Biochemist: The target is an HTH luxR-type domain-containing protein from Bacillaceae: MITLTPKEQEVLQRIAEDKTNNDISEELGISKRTVEHHISSIIRKLNVDSRVGAVVIAIKIGLLHI

The starting antibody Fv, numbered sequentially along each chain, is: VH: QVQLQESGPGLVKPSETLSLTCTVSGGSILNLLYDWGWIRQPPGKGLEWIGSILSDIAAHYNPSLKSRVTISVDTSKNQFSLKMNSMTAADTAVYYCARFEFKVKLGKKGSLIVYADYWGQGTLVTVSS VL: QSALTQPPSVSGAPGQRVAISCTGSSANIGDGSYVHWYQQLPRTAPKLLIYGANKRPSGVPDRFSGSQSGTSASLVITGLQPEDEADYFCQSYDQGSQPSVFGTGTKVTVL

Structural biologist: Every structure here, and every verdict on binding, is computed rather than measured.

Biochemist: What does heavy-chain F102→Y do?

Structural biologist: It is predicted to bind more weakly. This CDR-H3 phenylalanine lies against target V56, I59 and K60, while the mutant has no reliable pose. The added hydroxyl may suit those greasy surroundings poorly.

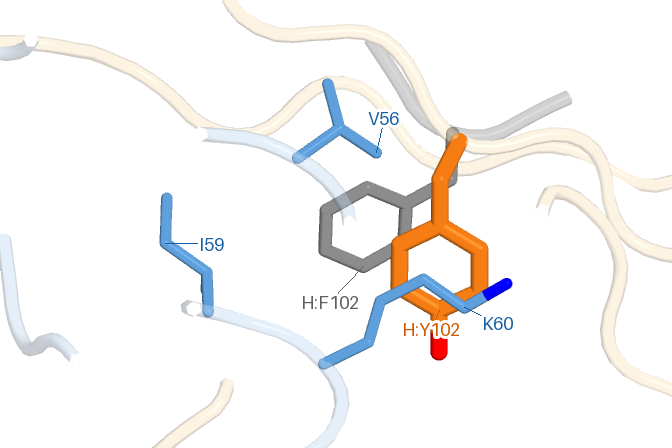
Heavy-chain F102→Y beside target V56, I59 and K60, with the old side chain gray, the new one orange and target residues blue. Only one of the repeated predictions is pictured each time, with dashes for its possible hydrogen bonds; the text counts only contacts that most of the models share.

Biochemist: And heavy-chain S111→G, in the same loop?

Structural biologist: Predicted binding is essentially unchanged, so the incumbent stays. Serine only grazes target I66, and glycine makes no lasting contact.

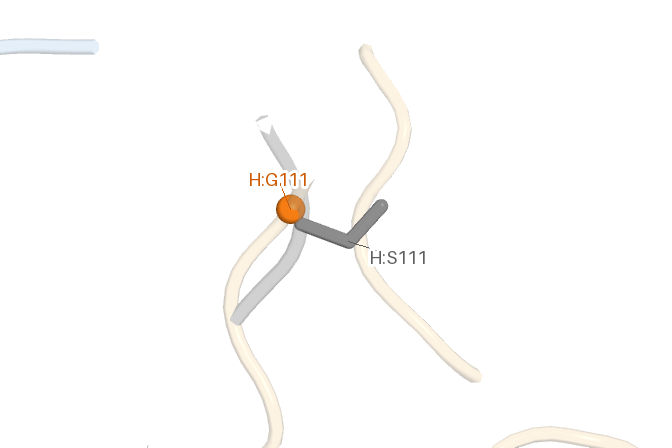
Heavy-chain S111→G, with no target residue near enough to draw.

Biochemist: What about heavy-chain L54→F, in CDR-H2?

Structural biologist: The modelled interface improves, making this the incumbent. Leucine rests on target I57 and K60; phenylalanine keeps both and reaches I61, probably covering more hydrophobic surface. Heavy-chain V104 also picks up target V55.

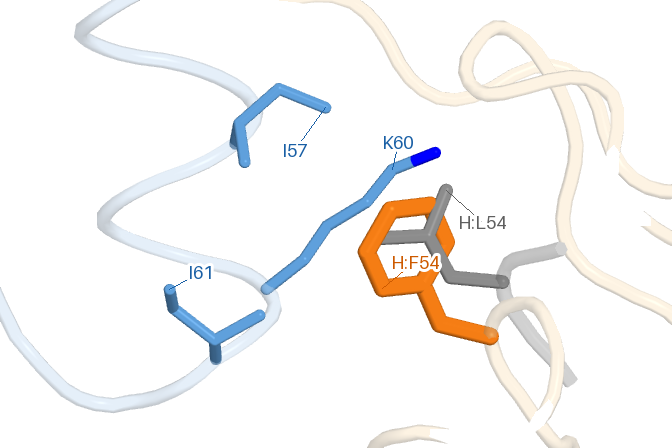
Heavy-chain L54→F with target I57, K60 and I61.

Biochemist: How does heavy-chain K108→G fare?

Structural biologist: It is predicted to bind far worse. The CDR-H3 lysine merely brushes target E17, yet the mutant cannot be placed confidently. That contact explains little; perhaps glycine makes the loop too flexible.

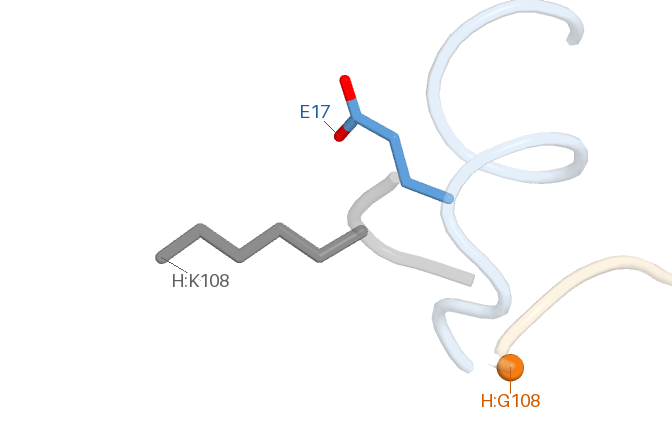
Heavy-chain K108→G near target E17, overlaid on the earlier design's pose.

Biochemist: And light-chain Q98→R, in CDR-L3?

Structural biologist: It is computed to be favorable and is carried forward. Neither side chain touches the target consistently, so the contacts leave the gain unexplained.

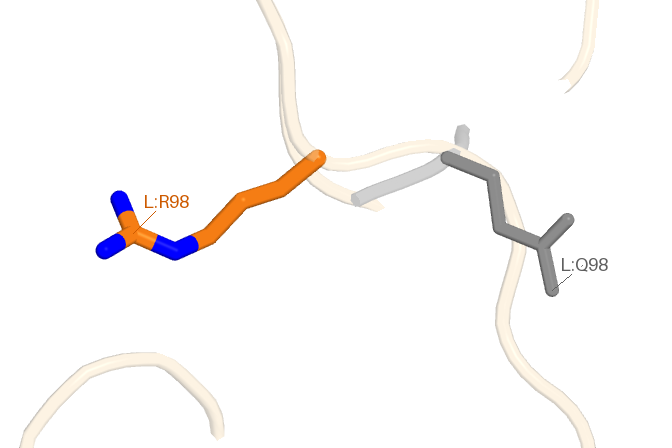
Light-chain Q98→R, with no target residue within drawing range.

Biochemist: What happens with heavy-chain L112→A?

Structural biologist: The modelled interface deteriorates sharply. This CDR-H3 leucine covers target I59 and I66, whereas alanine scarcely reaches I66. Light-chain Q95 also loses its contacts with target I59, L64 and H65, suggesting that this edge of the interface loosens.

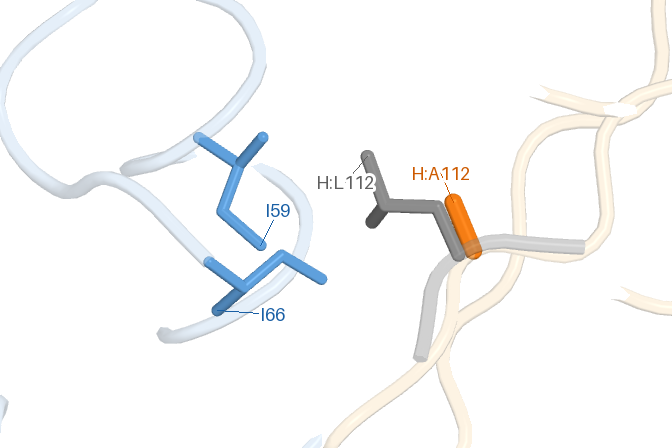
Heavy-chain L112→A with target I59 and I66.

Biochemist: How about heavy-chain L32→R, in CDR-H1?

Structural biologist: This mutant is predicted to bind more tightly and becomes the incumbent. The backbone hydrogen bond to target K60 remains, while arginine adds packing on target I57 and a hydrogen bond to the L46 backbone. Its long stem and polar tip seem to suit both jobs. Heavy-chain I57 also gains contact with target I61.

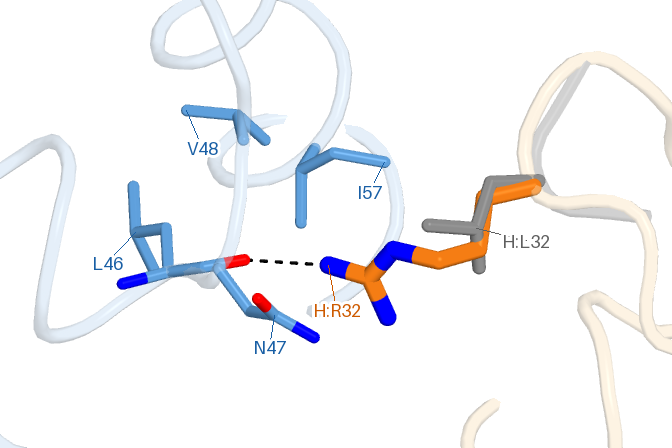
Heavy-chain L32→R with target L46, N47, V48 and I57.

Biochemist: And heavy-chain D35→S, in that loop too?

Structural biologist: That is expected to hurt badly. Aspartate sits against target K60 and forms a salt bridge with it. Serine, short and uncharged, hardly meets the lysine.

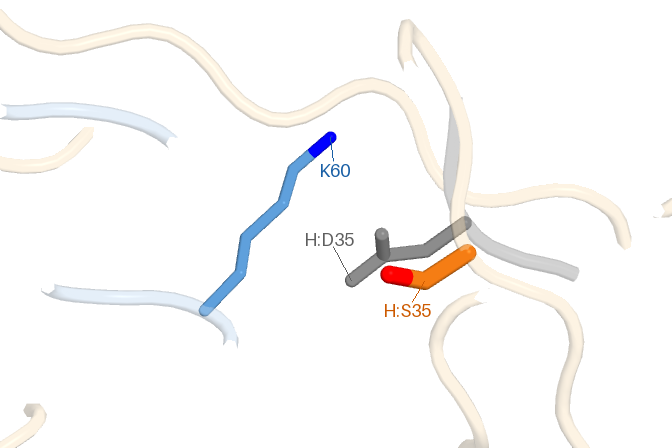
Heavy-chain D35→S with target K60.

Biochemist: What about heavy-chain D35→Y?

Structural biologist: It is predicted to bind much more weakly. Tyrosine lies against target K60 and hydrogen-bonds to its backbone, but the salt bridge is gone, and heavy-chain L106 slips off target A16 and D18. Both replacements suggest that the negative charge matters.

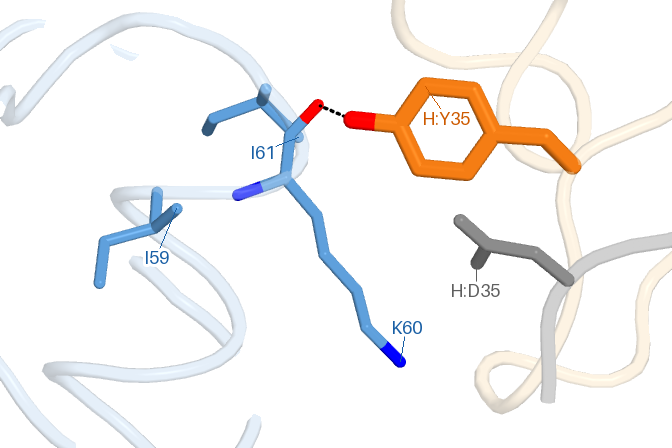
Heavy-chain D35→Y with target I59, K60 and I61.

Biochemist: What comes of heavy-chain F54→I/G110→A with light-chain G96→D?

Structural biologist: The combination is computed to be unfavorable. Alanine settles on target I66 and aspartate hydrogen-bonds to target H65, where the glycines barely reached. But isoleucine keeps only K60, giving up the ring's contacts with target I57 and I61. That loss may dominate, though the mutations aren't separated.

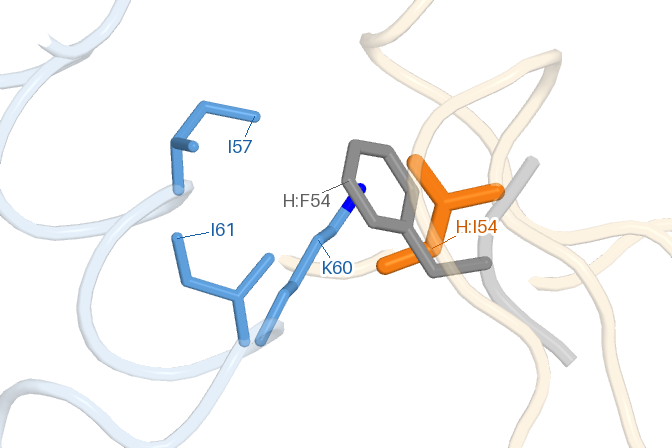
Heavy-chain F54→I with target I57, K60 and I61.

Biochemist: And heavy-chain L106→R, in CDR-H3?

Structural biologist: Predicted binding is far worse. Leucine nestles against target A16, D18 and V55. Arginine gains a salt bridge to D18 and touches V52, but abandons A16 and V55 and approaches the positively charged target R51. Lost packing and repulsion plausibly outweigh the new ion pair.

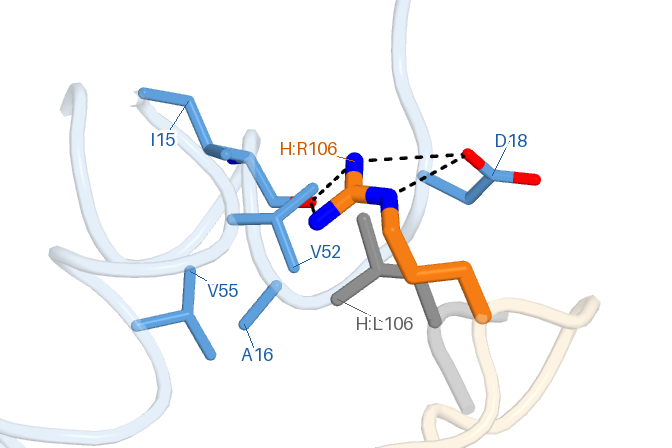
Heavy-chain L106→R with target I15, A16, D18, V52 and V55.

Biochemist: What does heavy-chain L33→A/G110→A/L112→A do?

Structural biologist: It is computed to be about neutral, and the incumbent stands. A112 loses target I59, but A110 now packs against target A16 and I66, and A33, where leucine only skimmed target K60, makes a backbone hydrogen bond to it. Since L112→A alone was so costly in the earlier prediction, these gains may compensate.

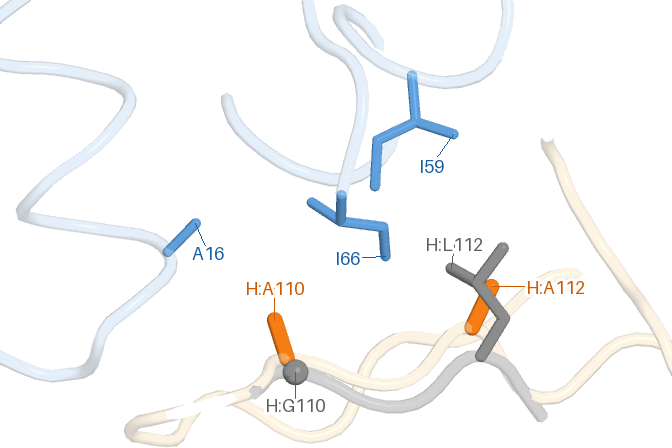
Heavy-chain G110→A/L112→A with target A16, I59 and I66.

Biochemist: And heavy-chain V104→E/L106→I/K108→M?

Structural biologist: The modelled interface deteriorates severely, with no dependable pose. In the incumbent, V104 lies on target V55 and V56, L106 on A16, D18 and V55, and K108 just reaches E17. A charge against those valines is a likely problem, but no single mutation can be blamed.

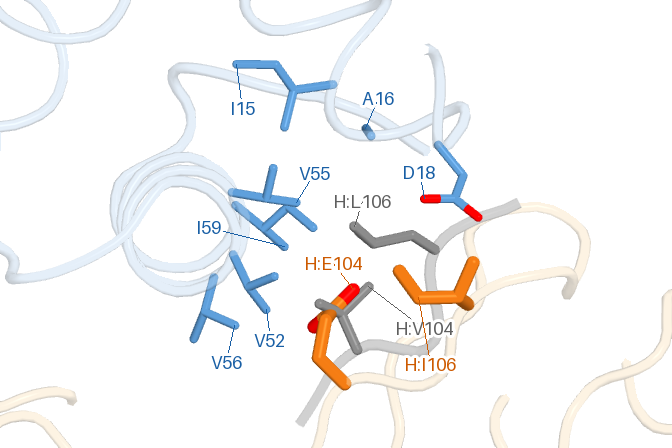
Heavy-chain V104→E/L106→I near target A16, D18, V55 and V56, overlaid on the earlier design's pose.

Biochemist: How does heavy-chain I57→N, in CDR-H2, turn out?

Structural biologist: It is expected to hurt greatly. Isoleucine leans on target I61, while asparagine makes no stable contact. A polar amide is presumably a poor partner for that hydrophobic side chain.

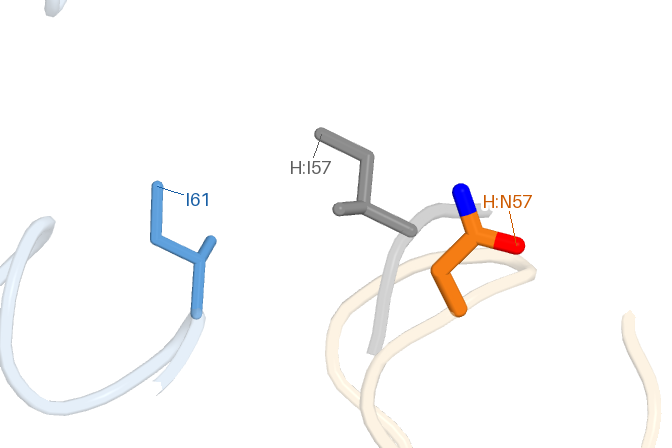
Heavy-chain I57→N with target I61.

Biochemist: What about heavy-chain K108→P/G110→A/S111→V?

Structural biologist: This mutant is predicted to bind better and takes over as incumbent. Alanine packs on target I66, which glycine only grazed. Proline, like lysine, just skims target E17, and position 111 stays clear of the target. Heavy-chain R32 adds a hydrogen bond to the target N47 backbone, although heavy-chain I57 and light-chain Q95 lose contacts. A stiffer CDR-H3 might explain the gain, but the credit belongs to the set.

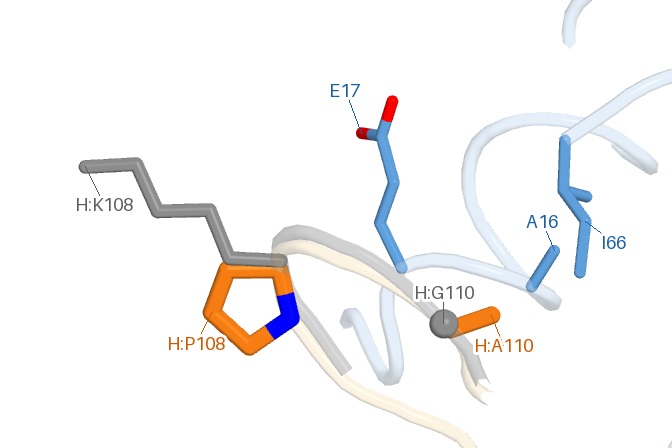
Heavy-chain K108→P/G110→A with target A16, E17 and I66.

Biochemist: And heavy-chain L33→A/F54→L/A110→I?

Structural biologist: The set is computed to be strongly unfavorable. Position 33 still barely meets target K60. I110 extends beyond target I66 to A16 and I59, but L54 gives up target I57 and I61, and heavy-chain F102, V104 and L106 each lose some packing. Removing the ring or crowding CDR-H3 could be responsible.

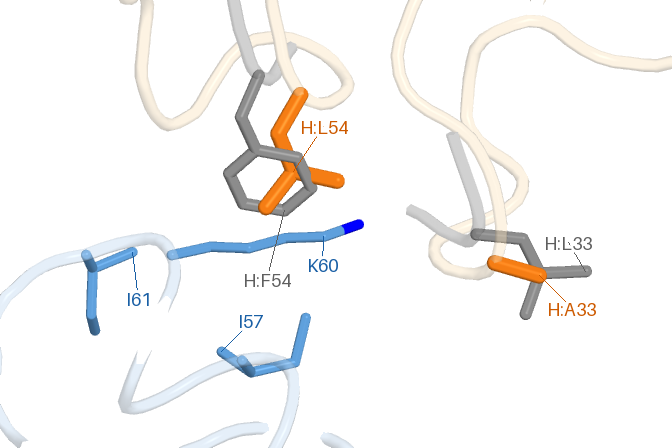
Heavy-chain L33→A/F54→L with target I57, K60 and I61.

Biochemist: What does heavy-chain G107→S do?

Structural biologist: It is predicted to bind far more weakly. Glycine makes a backbone-to-backbone hydrogen bond with target A16. Serine loses it and only brushes target D18, while heavy-chain L106 leaves target V52 and V55. The loop may need a conformation that glycine adopts most easily.

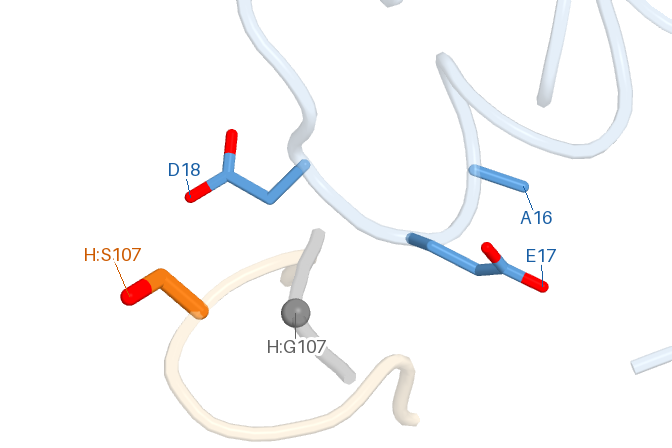
Heavy-chain G107→S with target A16, E17 and D18.

Biochemist: Which design comes out best overall?

Structural biologist: The one carrying heavy-chain L32→R/L54→F/K108→P/G110→A/S111→V and light-chain Q98→R. It is predicted to bind far better than the starting design, with a confidently modelled interface. Its sequence is: VH: QVQLQESGPGLVKPSETLSLTCTVSGGSILNRLYDWGWIRQPPGKGLEWIGSIFSDIAAHYNPSLKSRVTISVDTSKNQFSLKMNSMTAADTAVYYCARFEFKVKLGPKAVLIVYADYWGQGTLVTVSS VL: QSALTQPPSVSGAPGQRVAISCTGSSANIGDGSYVHWYQQLPRTAPKLLIYGANKRPSGVPDRFSGSQSGTSASLVITGLQPEDEADYFCQSYDQGSRPSVFGTGTKVTVL

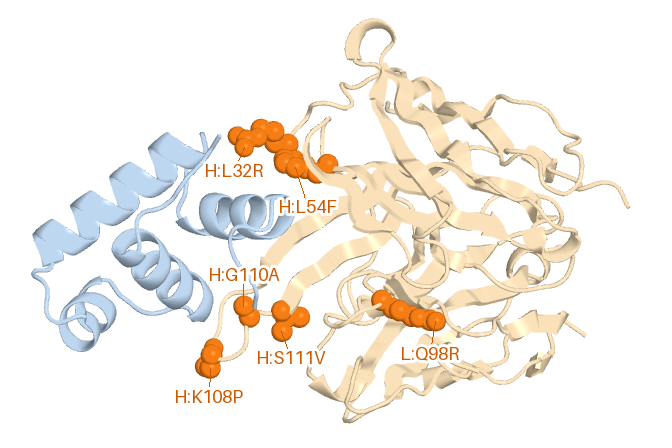
The final complex, with the target pale blue, the binder pale orange and the side chains that differ from the start as orange spheres.

Biochemist: So what does this target want from a binder?

Structural biologist: The predictions favor hydrophobic coverage of the helix bearing target V55, V56, I57, I59 and I61, chiefly by heavy-chain F54, F102, V104 and L106. Around it, they favor heavy-chain D35 pairing with target K60, heavy-chain R32 reaching the backbone of target L46 and N47, and heavy-chain G107 bonding to the backbone of target A16. Heavy-chain A110 and L112 cover target I66, though the leucine can be spared in some company.

They disfavor polar or charged replacements at heavy-chain 57, 102 and 106, smaller aliphatic side chains at 54, losing the charge at 35, serine at 107 and glycine at 108. An extra hydrogen bond or salt bridge is not expected to help if it costs the packing or charge pairing already there.